Engineer: The target is a heavy-metal-associated domain-containing protein from Bacteroidota: MENKYKITGMSCGGCVSHVQKALSNVQGVSKVEVNLQDKSATIEMTKPIPLAVFKDALGNYGIENL

The starting antibody Fv is: VH: QVQLQESGPGLVKPSETLSLTCTVSGGFSRDYHYSWVRQPPGKGLEWIGYIFQASITDYNPSLKSRLTISVDMSKSQFSLTLSSATAADTAVYYCARHDFGIDDDLKVYWGQGTLVTVSS VL: DIVMTQSPLSLPVTPGEPASISCRSSQSLLNSNGGTLLAWYLQKPGQSPQLLIYLVSNRASGVPDRFSGSGSGTDFTLKISRVEAEDVGVYYCMQDVQIPYTFGQGTRLEIK

How does it sit?

Analyst: I number each chain sequentially and mark binder residues VH or VL; the others are the target's. VH His33 and VH Phe52 meet helical His18, while VH Asp58 forms a salt bridge with Lys21. VH Phe100 lies against Cys12, Cys15 and Tyr61. VL Leu37 and VL Asp96 cover Gly13 at the start of the helix. All structures and outcomes here are computational: a predicted interface is scored, and no assay is involved.

Engineer: What does VL G34K do in CDR-L1?

Analyst: It underperforms the parent in silico. VL Gly34 only grazes Gln37, and the lysine mutant has no reliable pose. The contacts don't explain this, though the loop may need glycine's flexibility.

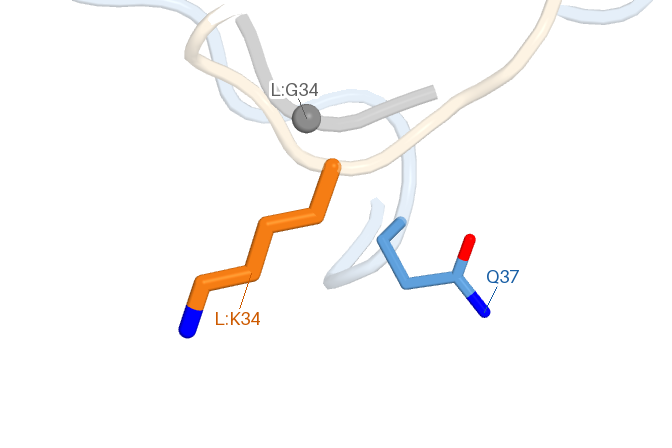
VL G34K near target Gln37, with the old side chain gray, the new one orange and target residues blue. Dashes in these pictures mark polar contacts in a single prediction; only those that persist from model to model count as bonds in the text.

Engineer: And VH H33D, in CDR-H1?

Analyst: This mutant is superior by the score and becomes the parent. Aspartate keeps the histidine's packing and hydrogen bonds with His18 and Tyr61. VH Asp31 gains a backbone hydrogen bond with Asn60, VH Tyr32 packs against Asn60, and VH Phe52 reaches Leu58. A smaller hydrogen-bond acceptor may let these neighbours settle closer.

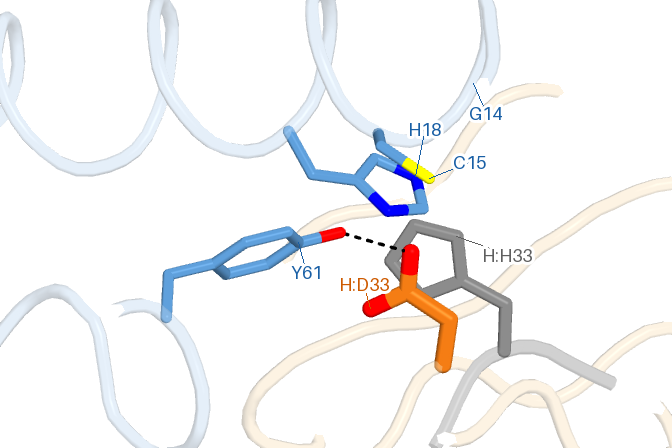
VH H33D with target Gly14, Cys15, His18 and Tyr61.

Engineer: How does VH F52I fare in CDR-H2?

Analyst: By the score, it is inferior. The phenylalanine spans His18, Leu58 and Tyr61, and with isoleucine the placement becomes uncertain. A broad, flat ring probably fits there better than a branched chain.

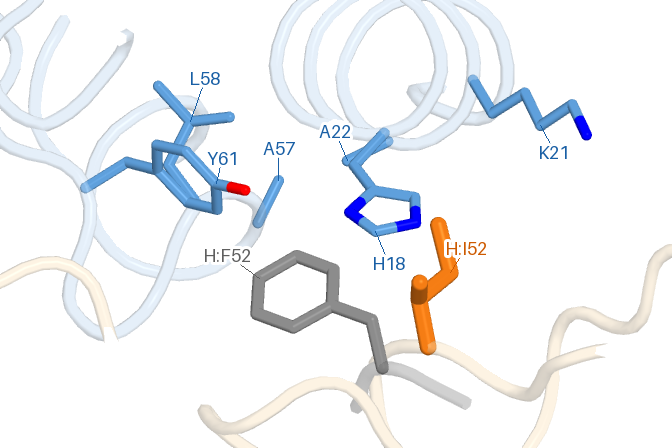
VH F52I with target His18, Lys21, Leu58 and Tyr61.

Engineer: What about VL D96N in CDR-L3?

Analyst: It underperforms in silico and yields no dependable pose. The aspartate rests against Cys12 and Gly13 and hydrogen-bonds to the backbone of Gly13 and Gly14. Exposed backbone NH groups at a helix's start favor negative charge, which may be why the similarly sized amide falls short.

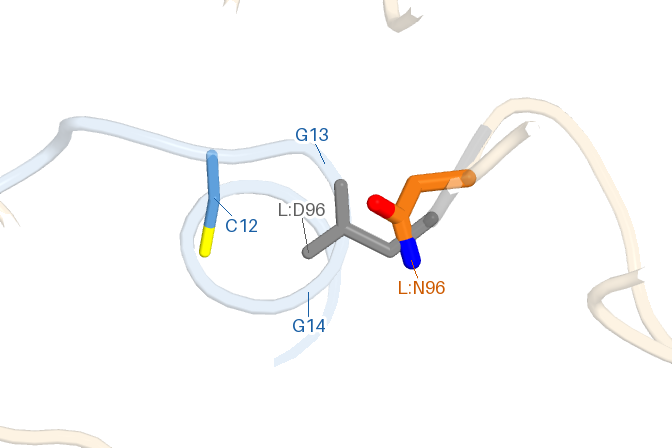
VL D96N with target Cys12, Gly13 and Gly14.

Engineer: What happens with VL L37R in CDR-L1?

Analyst: The mutant is far inferior by the score. Leucine covers Cys12 and Gly13, whereas arginine leaves the complex without a credible pose. Burying a positive charge beside the helix's start is probably costly.

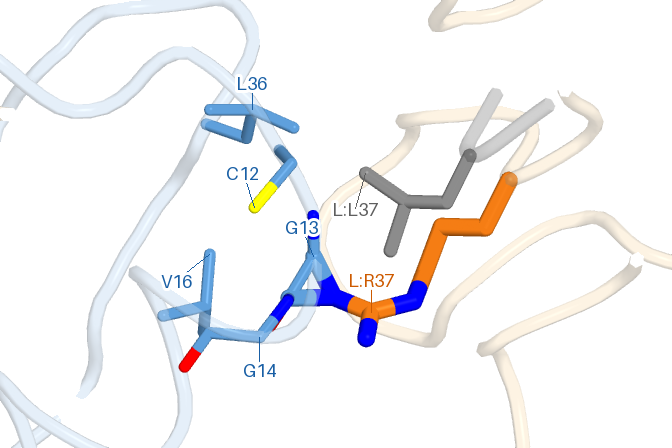
VL L37R with target Cys12, Gly13, Val16 and Leu36.

Engineer: Take VH D58V/F100Y, in CDR-H2 and CDR-H3.

Analyst: The pair underperforms in silico. In the parent, VH Asp58 bonds with Ser17, His18 and Lys21, and VH Phe100 contacts Gly9, Cys15 and Tyr61. Valine cannot make those polar bonds, and tyrosine adds a hydroxyl to accommodate. With two changes and no trustworthy pose, I can't assign the blame.

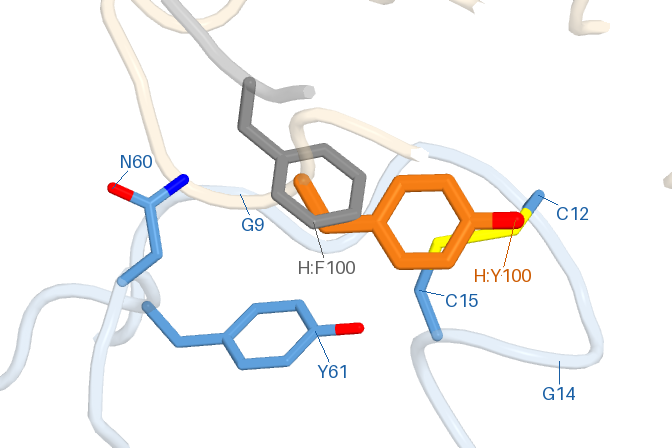
VH F100Y, laid onto the parent's pose, with target Gly9, Cys15, Asn60 and Tyr61.

Engineer: How about VL D96W?

Analyst: Tryptophan is inferior by the score, and its pose is unresolved. Its bulky ring cannot accept the hydrogen bonds that aspartate takes from the Gly13 and Gly14 backbone. Like asparagine, it lacks the charge this site seems to prefer.

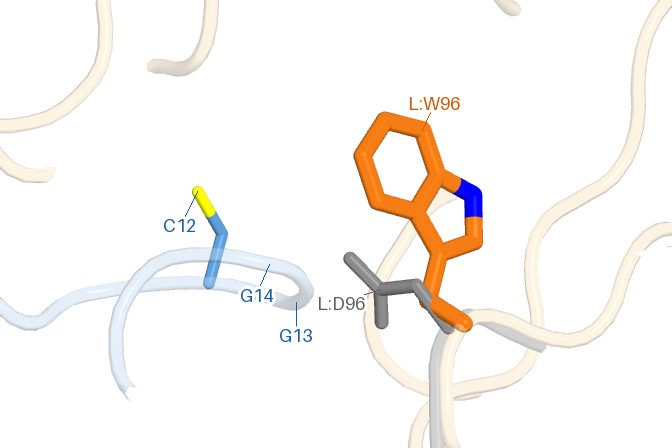
VL D96W with target Cys12, Gly13 and Gly14.

Engineer: And VL L37F?

Analyst: It outperforms the parent in silico by a wide margin and is carried forward. Phenylalanine keeps leucine's contacts with Cys12 and Gly13 and extends to Val16 and Leu36. VL Asn33 also gains packing against Leu36, while VH Tyr50 leaves Gly14. The larger nonpolar surface apparently fills a hydrophobic patch that arginine suits poorly.

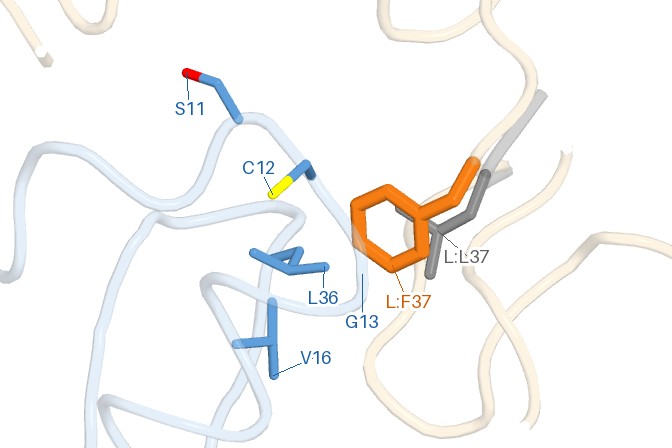
VL L37F with target Cys12, Gly13, Val16 and Leu36.

Engineer: What comes of VH F100I with VL G35F in CDR-L1?

Analyst: Together they are inferior by the score. The isoleucine retains Gly9, Asn60 and Tyr61 but loses Cys15. VL Phe35 contacts Val16, Asn35 and Leu36, where glycine only brushes Leu36. However, VL Asn33 loses its packing with Val34 and its backbone bond with Leu36. The new ring may displace its own loop, though either change could be responsible.

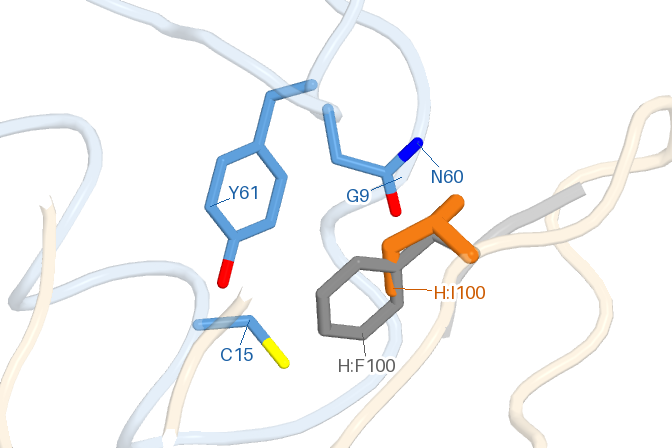
VH F100I with target Gly9, Cys15, Asn60 and Tyr61.

Engineer: What about VH I56H in CDR-H2, with VL D96T?

Analyst: This mutant underperforms heavily in silico. VH Ile56 lies against Lys21 and Ala22, but histidine only skims Lys21 and Asn25. VL Thr96 hardly reaches Gly13 and loses the backbone hydrogen bonds. Packing against Tyr61 and Leu58 also recedes. Both changed sites loosen, and their effects can't be separated.

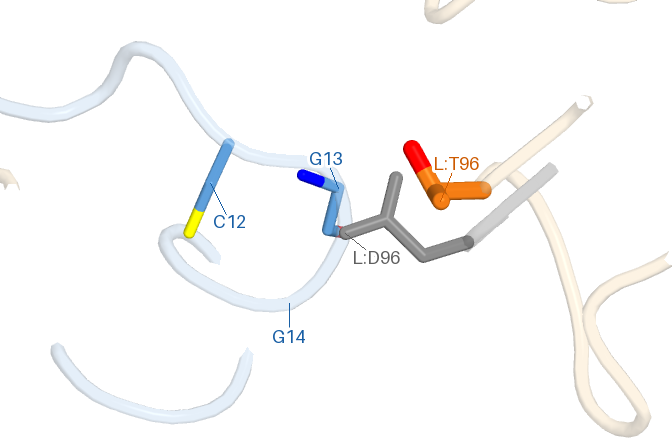
VL D96T with target Cys12, Gly13 and Gly14.

Engineer: And VH F100R with the framework change VL Y54L?

Analyst: The score rates the combination inferior. Arginine keeps Cys15 and Tyr61, adding a hydrogen bond to the latter, but gives up Gly9 and Asn60. VL Leu54 meets Ser11 just as tyrosine does. VH Thr57 gains a backbone bond to Lys21, while CDR-H1 loses contacts with Asn60 and Tyr61. The losses may outweigh the gains, but neither change is isolated.

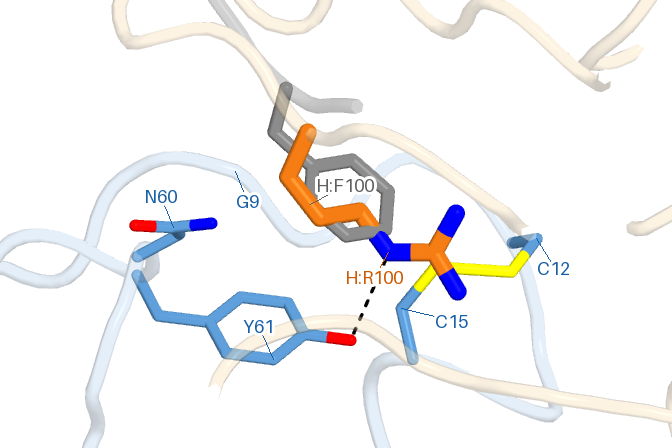
VH F100R with target Gly9, Cys15, Asn60 and Tyr61.

Engineer: How does VH Y50L do in CDR-H2?

Analyst: In silico, it underperforms. Leucine still touches His18, and VL Asn33 gains Val16, but VH Asp33 loses Tyr61 and VH Asp31 loses its backbone bond with Asn60. The tyrosine ring may help position these residues.

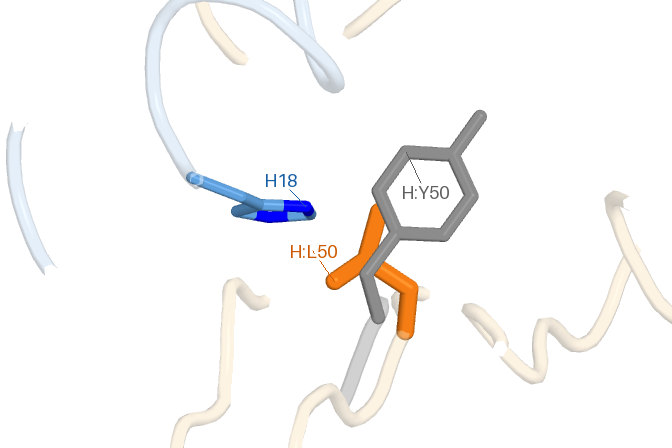
VH Y50L with target His18.

Engineer: What does VH D58G do?

Analyst: It is markedly inferior by the score. Glycine makes no lasting contact, so the Lys21 salt bridge and His18 hydrogen bond disappear. VH Asp33 also loses Tyr61, and VH Asp31 trades its Asn60 bond for packing. The carboxylate likely anchors this side of the interface, which would also fit the valine-containing mutant's result.

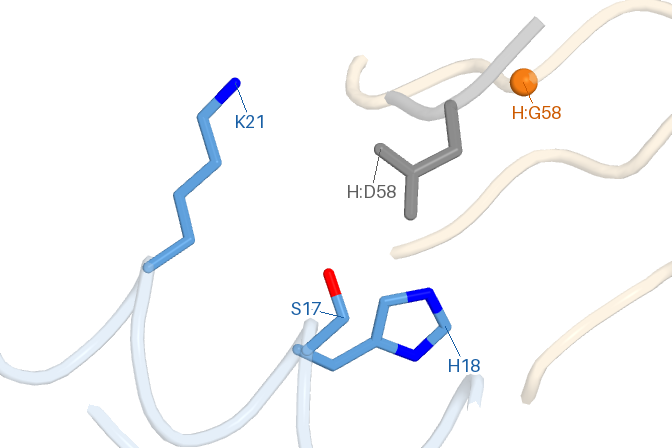
VH D58G with target Ser17, His18 and Lys21.

Engineer: And VH D31N, in CDR-H1?

Analyst: It is about level by the score, so the parent stays. Both residues lie against Gly59 and bond with Asn60 backbone to backbone, an interaction that needs no side-chain charge.

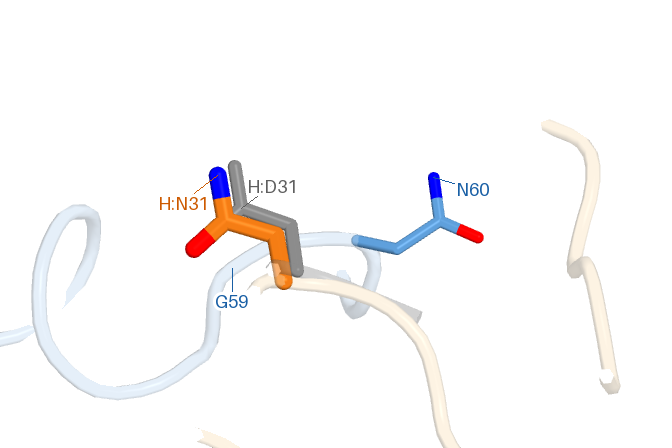
VH D31N with target Gly59 and Asn60.

Engineer: What about VH D104N in CDR-H3?

Analyst: It performs comparably in silico and is not adopted. Asparagine keeps the hydrogen bonds to Gly9 and Ser11 but loses Thr8 packing and the Lys39 salt bridge, while VH Leu106 gains Ser11. That bridge appears dispensable, or else compensated.

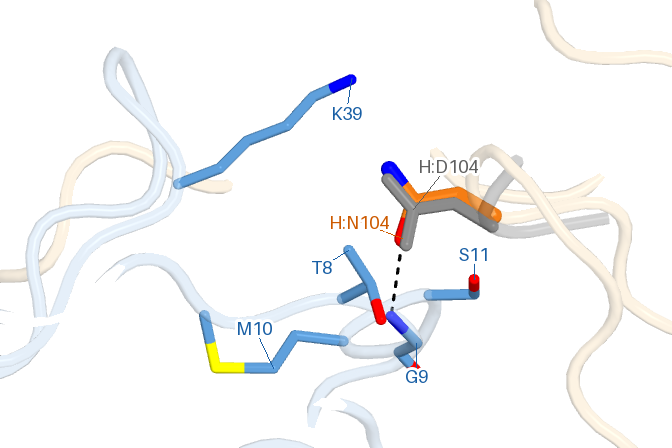
VH D104N with target Thr8, Gly9, Ser11 and Lys39.

Engineer: How does VH F100P fare?

Analyst: Proline outperforms phenylalanine in silico, giving a new parent. It keeps Gly9 and Tyr61, loses Cys15, and packs against Asn60 in place of a backbone bond. VH Asp31, VH Gln53 and VL Asn33 lose hydrogen bonds to Asn60, Asp56 and Val34, respectively. The contacts don't explain the gain; proline may stiffen CDR-H3 in a suitable shape, as the other replacements would not.

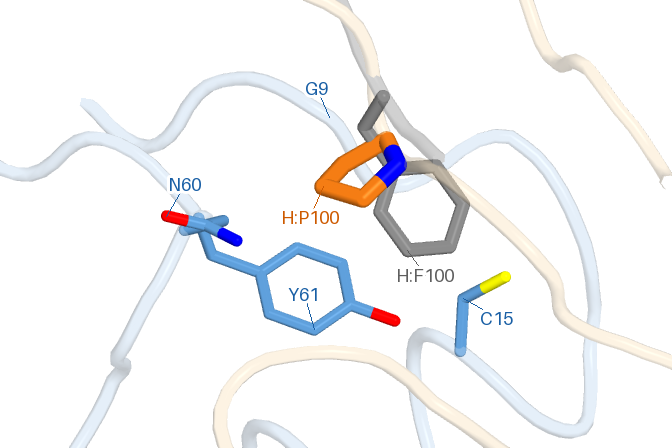
VH F100P with target Gly9, Cys15, Asn60 and Tyr61.

Engineer: And VH H98L in CDR-H3, with VL N31S in CDR-L1?

Analyst: The pair is superior by the score, and both changes are kept. VH Leu98 reaches Cys12, where histidine makes no stable contact; neither residue at VL position 31 holds the target. New hydrogen bonds link VH Asp31 to Asn60 and VH Tyr50 to Lys21, and VH Ile102 meets Thr8. Meanwhile, VH Asp33 loses Tyr61 and VH Phe52 loses Leu58. Nonpolar cover for the cysteine plausibly helps, but the serine may also contribute.

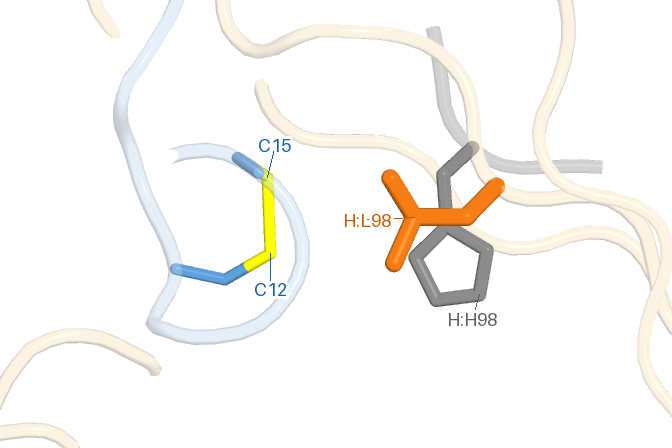
VH H98L with target Cys12 and Cys15.

Engineer: Which design is best overall?

Analyst: The one carrying VH H33D/H98L/F100P and VL N31S/L37F, which is far superior to the start by the score and has a confidently predicted interface: VH: QVQLQESGPGLVKPSETLSLTCTVSGGFSRDYDYSWVRQPPGKGLEWIGYIFQASITDYNPSLKSRLTISVDMSKSQFSLTLSSATAADTAVYYCARLDPGIDDDLKVYWGQGTLVTVSS VL: DIVMTQSPLSLPVTPGEPASISCRSSQSLLSSNGGTFLAWYLQKPGQSPQLLIYLVSNRASGVPDRFSGSGSGTDFTLKISRVEAEDVGVYYCMQDVQIPYTFGQGTRLEIK

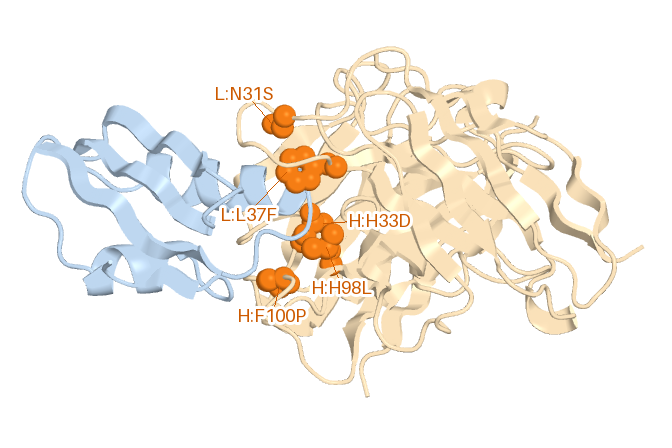
The final complex, with the target pale blue, the binder pale orange and side chains that differ from the start as orange spheres.

Engineer: So what does this target want from a binder?

Analyst: The predictions favor an aromatic ring at VL 37 over Cys12, Gly13, Val16 and Leu36, beside an aspartate at VL 96 that caps the helix backbone. Along the helix, they favor aspartates at VH 33 and VH 58, facing His18 and Lys21, with aromatics at VH 50 and VH 52. In CDR-H3, they favor proline at VH 100 against Asn60 and Tyr61 and, less certainly, leucine at VH 98 against Cys12.

Charge seems optional at VH 31 and VH 104. The predictions argue against arginine at VL 37, removing the carboxylate at VL 96 or VH 58, and replacing the CDR-H2 rings with aliphatic chains. They also suggest caution about putting large residues in place of the glycines at VL 34 and VL 35.